A lysine on one of the target's helices stood out at this site, because the starting binder met it with both acidic and nonpolar side chains. The target was a DNA-deoxyinosine glycosylase from Alcaligenaceae, possibly just one domain of it, and the binder was a helical minibinder of 64 residues. All structures and binding changes described here are a computational model's predictions, not experimental observations.

Target sequence: MGAFAGAGAGAVVSAAAQPQLSGFPPVLAPDARVLLLGSFPGVASLNMGQYYAHPRNQFWRLLGACLDVEALHLMPYEERLRVAIRHRVGIWDVVASCRRQGSLDAAVTQAEVNPLAAYLKEHAPRLECIGFNGGLSWKLGHHLADYGYRVFRLPSSSPAAAMYGFEQKLAQWRPLFACRS

Starting binder: MTLKERAEILRDAFREGDHTEEEAQIFIQVLFSNLTPEERAKLQKAKDRFQNGDFSDDIFEDDF

This is the structural model for those sequences.
């Protein structure tokens, strides 16, 4: 393999002395129809190495309801990933790497976005719809519509996004999953 | 992403306020990455106005 160095999701670009945080590789099978795209893992997720690990994050409860999989949120994490994949759902984030909060020195700000369009074209050729989990991912990623994807802005599953209750979020999440048919 | 698109995204983020402070920090890092010093100065000027609640469109006519 004449591998192209640094290609792929989650590559760390910065050489600066300040700490750099890396996101997770995508959970994405070739037959994926729907992608849930967030912004970047929160602290609990980074600590556990798992997407949406914070106990109060509603992601897994929302996904379970959308897929009609009871108690998805109670399954072991690896099983939750297998369920998502089985239902043609992928999981990823827009931001590949960034620096520690509060260290935005003007001369050294170096965040990296994942190579979304190129990666999805190569690895998920059947993908049709992308749901953006929250406003940040939406604002940074809705341009993917220019590549032919149907894009959906979703209320964030984060506990910090208290504007909507669970049922209101679910009602807005459900239409995305029609793309699996 | 053009400098004008970055400024528009930034304005919408401050105007809507539908994010946490932590998300805003990441957001700012992304929008300010890989800019020339001139581009950075222009975007910083826009950010300062939006942060003070000034969302008038005349900034886009002057710098973008």

That lysine, target K139, formed salt bridges with binder E16 and D18, as did target R153, while binder I9, A13 and F27 lay against it. The binder's second helix set I26, F27 and V30 on a nonpolar surface made of target F40, V95, C98, L136 and L140. Binder Q29, S33 and R40 hydrogen-bonded to the target backbone at R99, A111 and A106, respectively.

## Trial 1: E16L

Due to E16L, the predicted interaction was undermined. The glutamate, on the binder's first helix, had paired with target K139 and R153, and the leucine variant could not be placed with confidence. Leucine offers no charge to that basic patch, which probably explains the loss. E16 stayed.

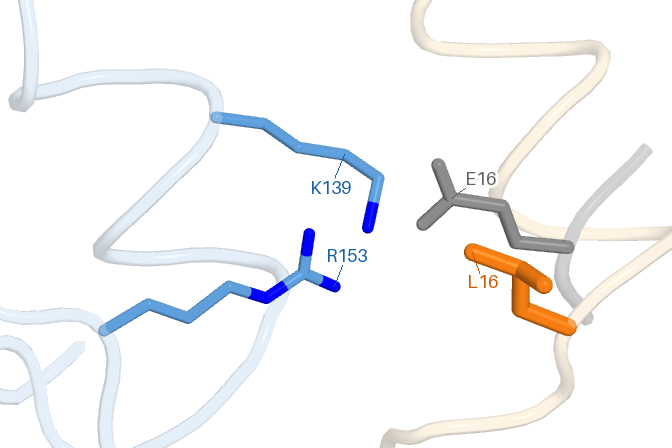
E16L beside target K139 and R153, with the old side chain gray, the new one orange and target residues blue. The close-ups each come from a single predicted structure, whose polar contacts are dashed; only those that persist from model to model count as bonds in the text.

## Trial 2: E16T and F27A

Relative to the best design so far, still the start, E16T with F27A weakened the modelled association. The swaps removed the charge facing target K139 and R153 and the ring resting on target L136, K139 and L140. No reliable binding geometry emerged, and either loss could have been responsible.

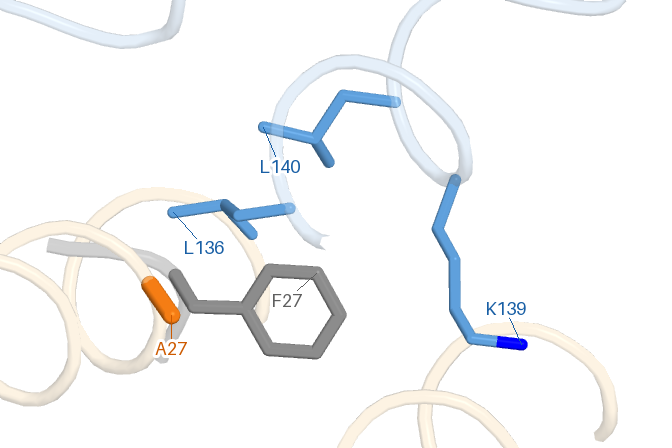
F27A with target L136, K139 and L140.

## Trial 3: Q25W and Q29Y

In silico, Q25W with Q29Y was expected to lower affinity sharply. On the binder's second helix, Q25 had only grazed target Q101, G102 and L104, whereas Q29 had bonded to the backbone of target R99 and lain against R99, L104 and T109. The bulky rings may have been hard to accommodate, but the variant's placement was too uncertain to tell.

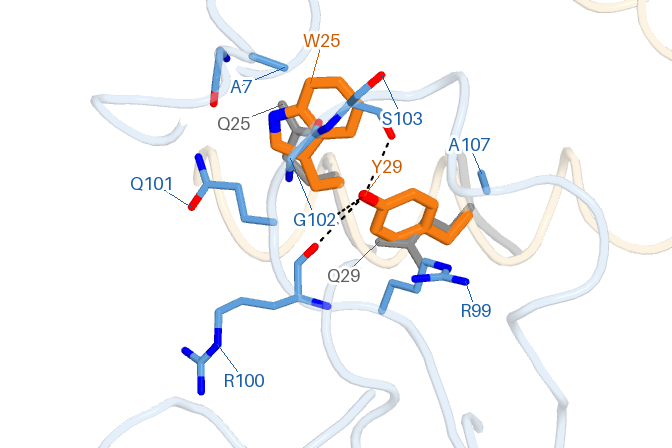
Q29Y and Q25W near the target stretch from R99 to S103.

## Trial 4: A13D and N34Q

A13D with N34Q, versus the best design so far, was predicted to bind far more weakly. Binder A13 had sat against target K139, the binder's loop residue N34 had no steady partner, and the variant found no convincing fit. I suspect the cost of stripping water from an aspartate in a snug spot, even beside a lysine, though neither swap was tried alone.

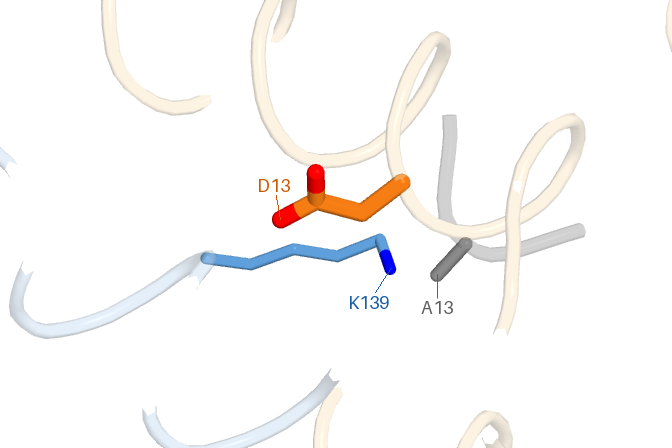
A13D beside target K139, with the variant laid onto the earlier design's pose.

## Trial 5: F27Y

With F27Y, the computed interaction was weakened. Phenylalanine had spanned target L136, K139 and L140, but tyrosine retained only L136. The sole difference is a hydroxyl, which needs both room and a hydrogen-bond partner, and this largely nonpolar patch may have been unable to provide them.

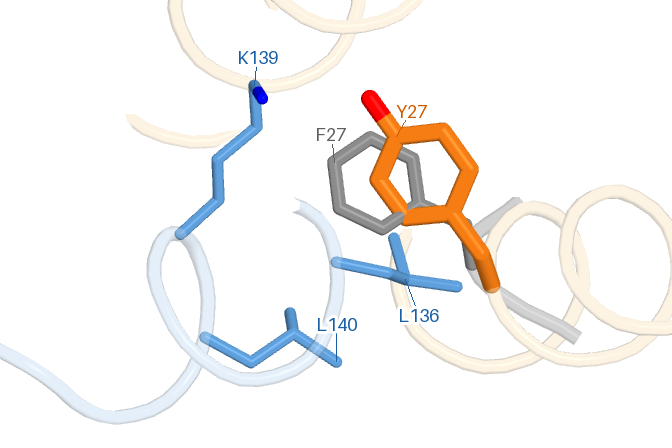
F27Y with target L136, K139 and L140.

## Trial 6: Q29Y

Compared with the best design so far, Q29Y alone weakened the predicted association. It removed the amide that had bonded to the backbone of target R99, and the binder no longer docked convincingly. A slender polar side chain seemed better suited here. The penalty was smaller than in trial 3, suggesting that Q25W had added harm there.

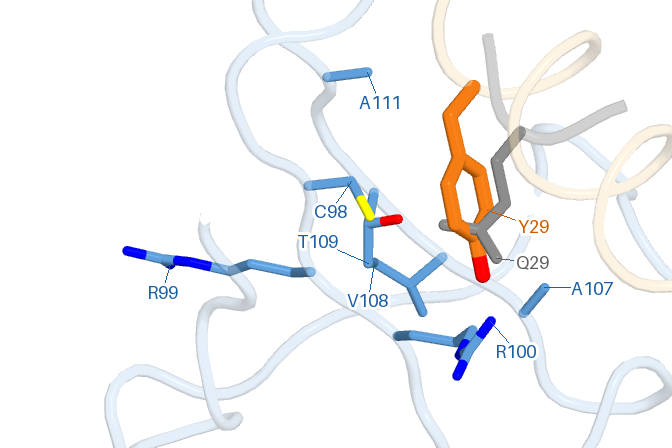
Q29Y among target residues including C98, R99, T109 and A111.

## Trial 7: E22R and V30A

E22R with V30A was computed to lower affinity greatly. On the binder's second helix, E22 had made no lasting contact, while V30 had covered target V95 and L140. Alanine would cover less of that surface, but without a trustworthy pose or separate swaps, the charge reversal could not be excluded as a cause. The start remained the best design so far.

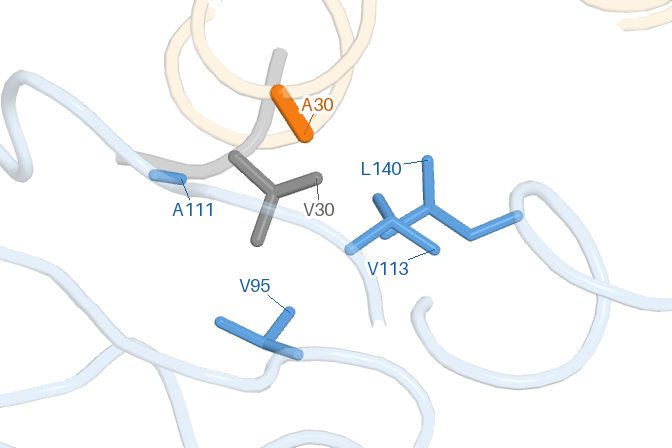
V30A with target V95, A111, V113 and L140.

## Trial 8: A13M and I26V

Against the best design so far, A13M with I26V came out stronger in predicted binding. The binder shifted, and its residue 13 traded target K139 for L136. Binder V26 kept target F40, V95 and C98 but gave up the isoleucine's contact with L136. The longer methionine may have taken over surface that the shorter valine vacated, though neither can be credited alone. Both were carried forward.

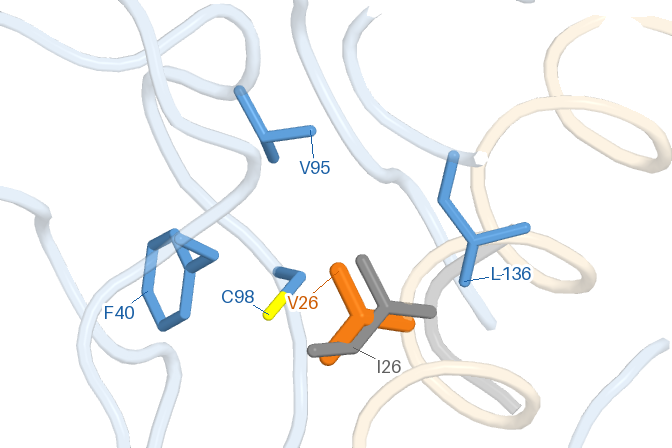
I26V with target F40, V95, C98 and L136.

## Trial 9: S33K and I59V

Due to S33K and I59V together, the modelled interaction was reinforced. In the loop after the binder's second helix, K33 preserved the hydrogen bond to the backbone of target A111 and added a salt bridge to target E112. Binder residue 59, on the fourth helix, had no steady contact before or after, so the lysine was the likelier, though unproven, cause.

Elsewhere, binder E22 settled against target V43, while binder T20, Q29 and V30 lost their packing with target A160, T109 and V95, respectively. Both swaps were kept.

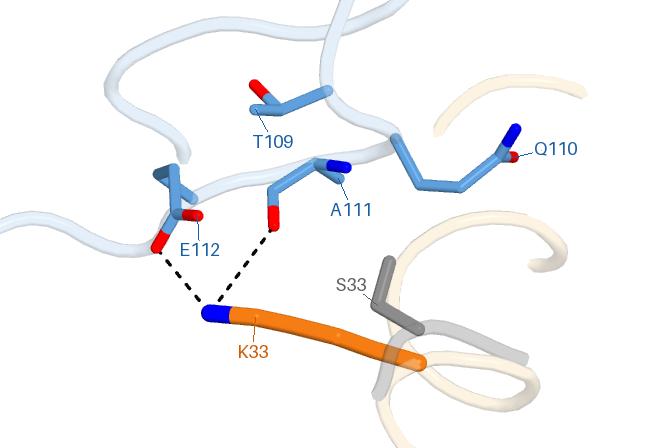
S33K with target T109, Q110, A111 and E112.

## Trial 10: N34D

Relative to the best design so far, N34D left the predicted association about the same. Neither side chain engaged the target steadily from this loop position. Neighbouring binder K33 lost its hydrogen bond to target A111, apparently at little net cost. N34 was retained.

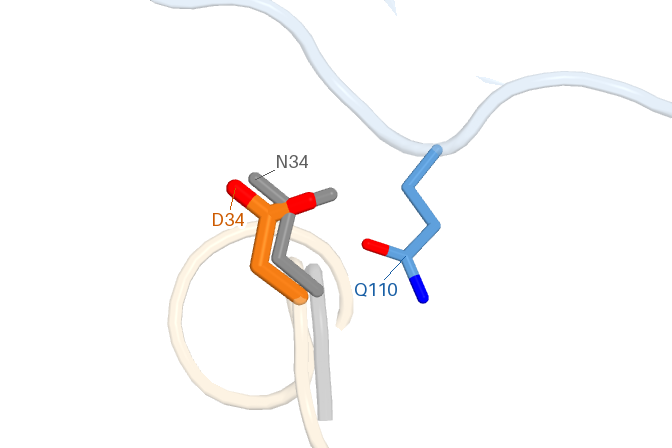
N34D near target Q110.

## Trial 11: I9M

In silico, I9M was expected to raise affinity. From the binder's first helix, isoleucine had touched only target K139, whereas methionine also reached L140, plausibly because its unbranched chain extends farther. Binder K33 gained packing against target A111, and binder D18 lost its salt bridge to target R153. M9 joined the best design so far.

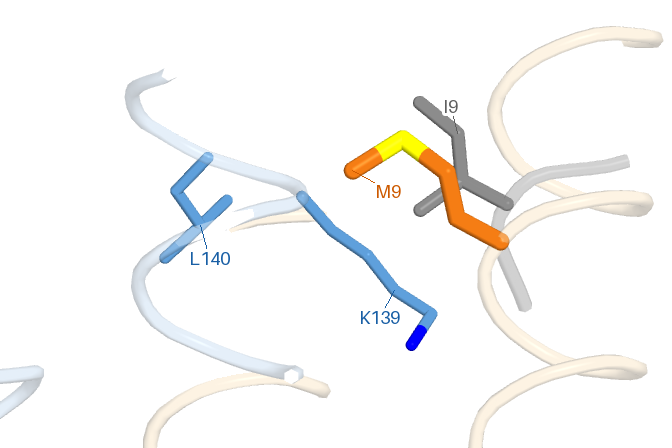
I9M with target K139 and L140.

## Trial 12: M9R and V30K

M9R with V30K, versus the best design so far, gave far weaker predicted binding. Binder M9 had rested on target K139 and L140, and binder V30 on target V113 and L140. The variant had no dependable placement. Both swaps put positive charge on nonpolar surface, and the arginine might also have repelled K139, but their effects could not be separated.

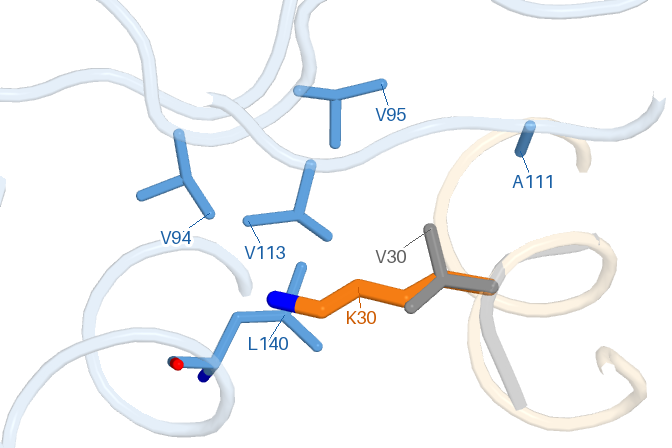
V30K near target V95, V113 and L140, with the variant laid onto the earlier design's pose.

## Trial 13: V26G and F27G

Owing to V26G and F27G, the predicted interaction was severely undermined. The original side chains had covered target F40, V95, C98, L136, K139 and L140, and the glycines merely brushed part of that surface. Glycine probably both emptied the core of the interface and loosened the helix.

The binder shifted, with its D18 finding target S156 and A161 and its E23 finding target S39, while its H19, E22 and Q25 lost contacts with target L136, V43 and Q101. The new contacts evidently did not compensate.

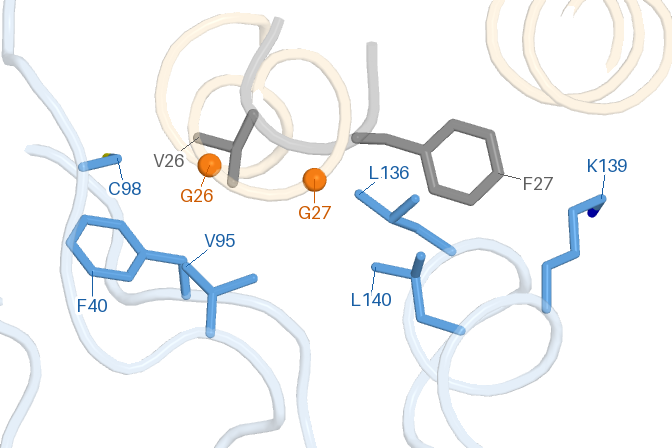
V26G and F27G with target F40, V95, C98, L136, K139 and L140.

## Trial 14: F27L

Compared with the best design so far, F27L greatly weakened the computed association. Leucine still met target L136 and L140 but missed K139, and binder V26 and K33 lost packing with target C98 and A111. Being nonpolar was apparently not enough. Taken with the tyrosine result, this suggested a preference for the size and flat shape of an unsubstituted ring.

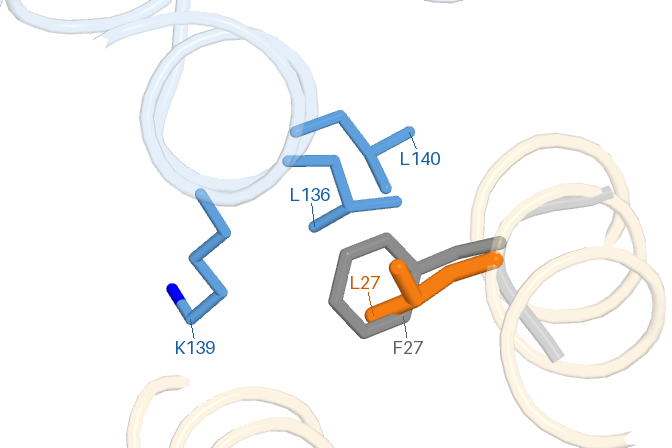
F27L with target L136, K139 and L140.

## Trial 15: E16P

E16P was predicted to lower affinity steeply. The salt bridges from this position to target K139 and R153 vanished, and binder E22 let go of target V43. Binder D12 picked up K139 without rescuing the design. Like leucine and threonine, proline removed the charge, and it may also have distorted the first helix.

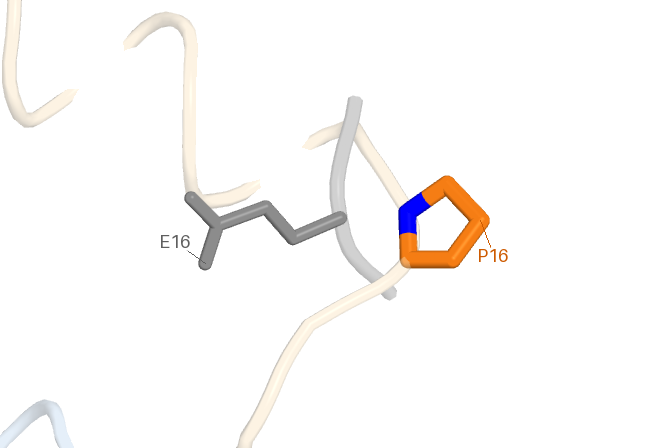
E16P with the old binder laid onto the new pose and no target residue close enough to draw.

## Trial 16: E23R

Set against the best design so far, E23R was roughly equivalent in predicted binding. The glutamate, on the binder's second helix, had only skimmed target S39 and L136. Arginine hydrogen-bonded to the backbone of target F40, but binder Q29 lost its packing against target R99, so gain and loss may have cancelled. The swap was not kept.

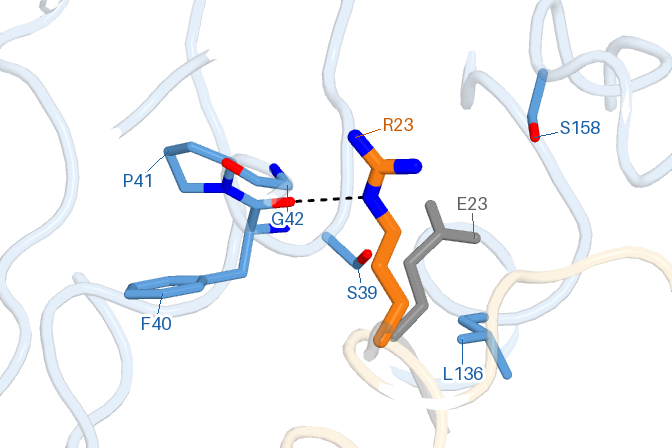
E23R among target residues including S39, F40 and L136.

## Trial 17: M9Q

Due to M9Q, the modelled interaction was undermined. Glutamine stayed against target K139 but lost L140, and binder K33 lost its packing with target A111, undoing the contacts gained in trial 11. Glutamine is about as long as methionine, so its polar tip was the likely problem. M9 stayed.

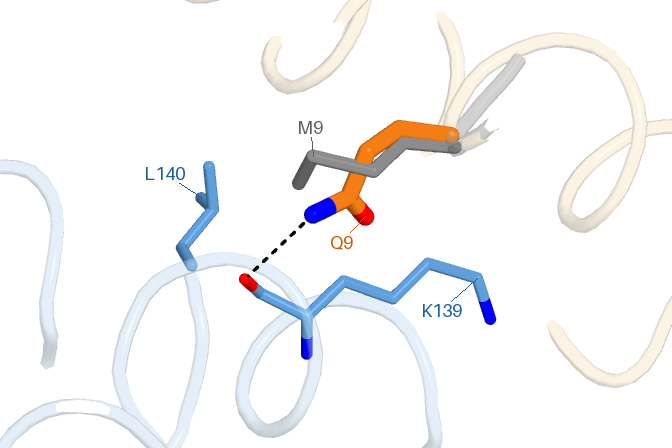
M9Q with target K139 and L140.

## What this target wants

The best design overall came from trial 11 and carried I9M, A13M, I26V, S33K and I59V. It was predicted to bind far better than the start, with a confidently modelled interface.

Final binder: MTLKERAEMLRDMFREGDHTEEEAQVFIQVLFKNLTPEERAKLQKAKDRFQNGDFSDDVFEDDF

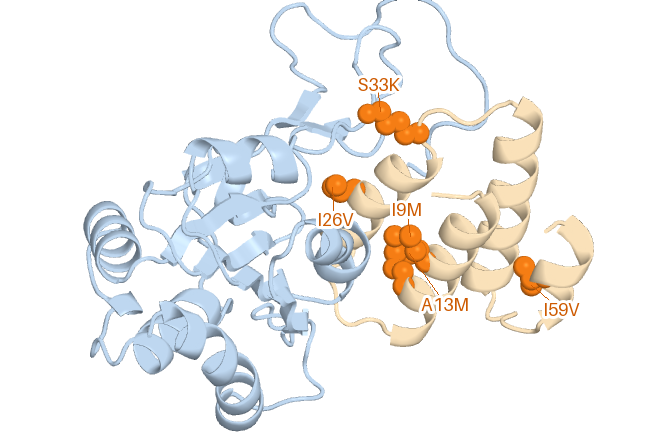
The whole final complex, with the target pale blue, the binder pale orange and side chains that differ from the start as orange spheres.

The predictions favored a nonpolar core on the binder's second helix: phenylalanine at 27 against target L136, K139 and L140, a branched aliphatic residue at 26 against target F40, V95 and C98, and valine at 30 against target V113 and L140. From the first helix, they favored methionine at 9 reaching target L140 and, in company with V26, methionine at 13 reaching target L136.

Around that core, they favored a binder glutamate at 16 for target K139 and R153, glutamine at 29 for the backbone of target R99, and probably lysine at 33 for target A111 and E112. Binder positions 23 and 34 tolerated the single swaps tried. The predictions argued against losing the acid at 16, putting tyrosine at 29 or a polar residue at 9, and replacing F27 even with a near relative. On the less direct evidence of paired swaps, they also argued against charging or hollowing out the nonpolar core.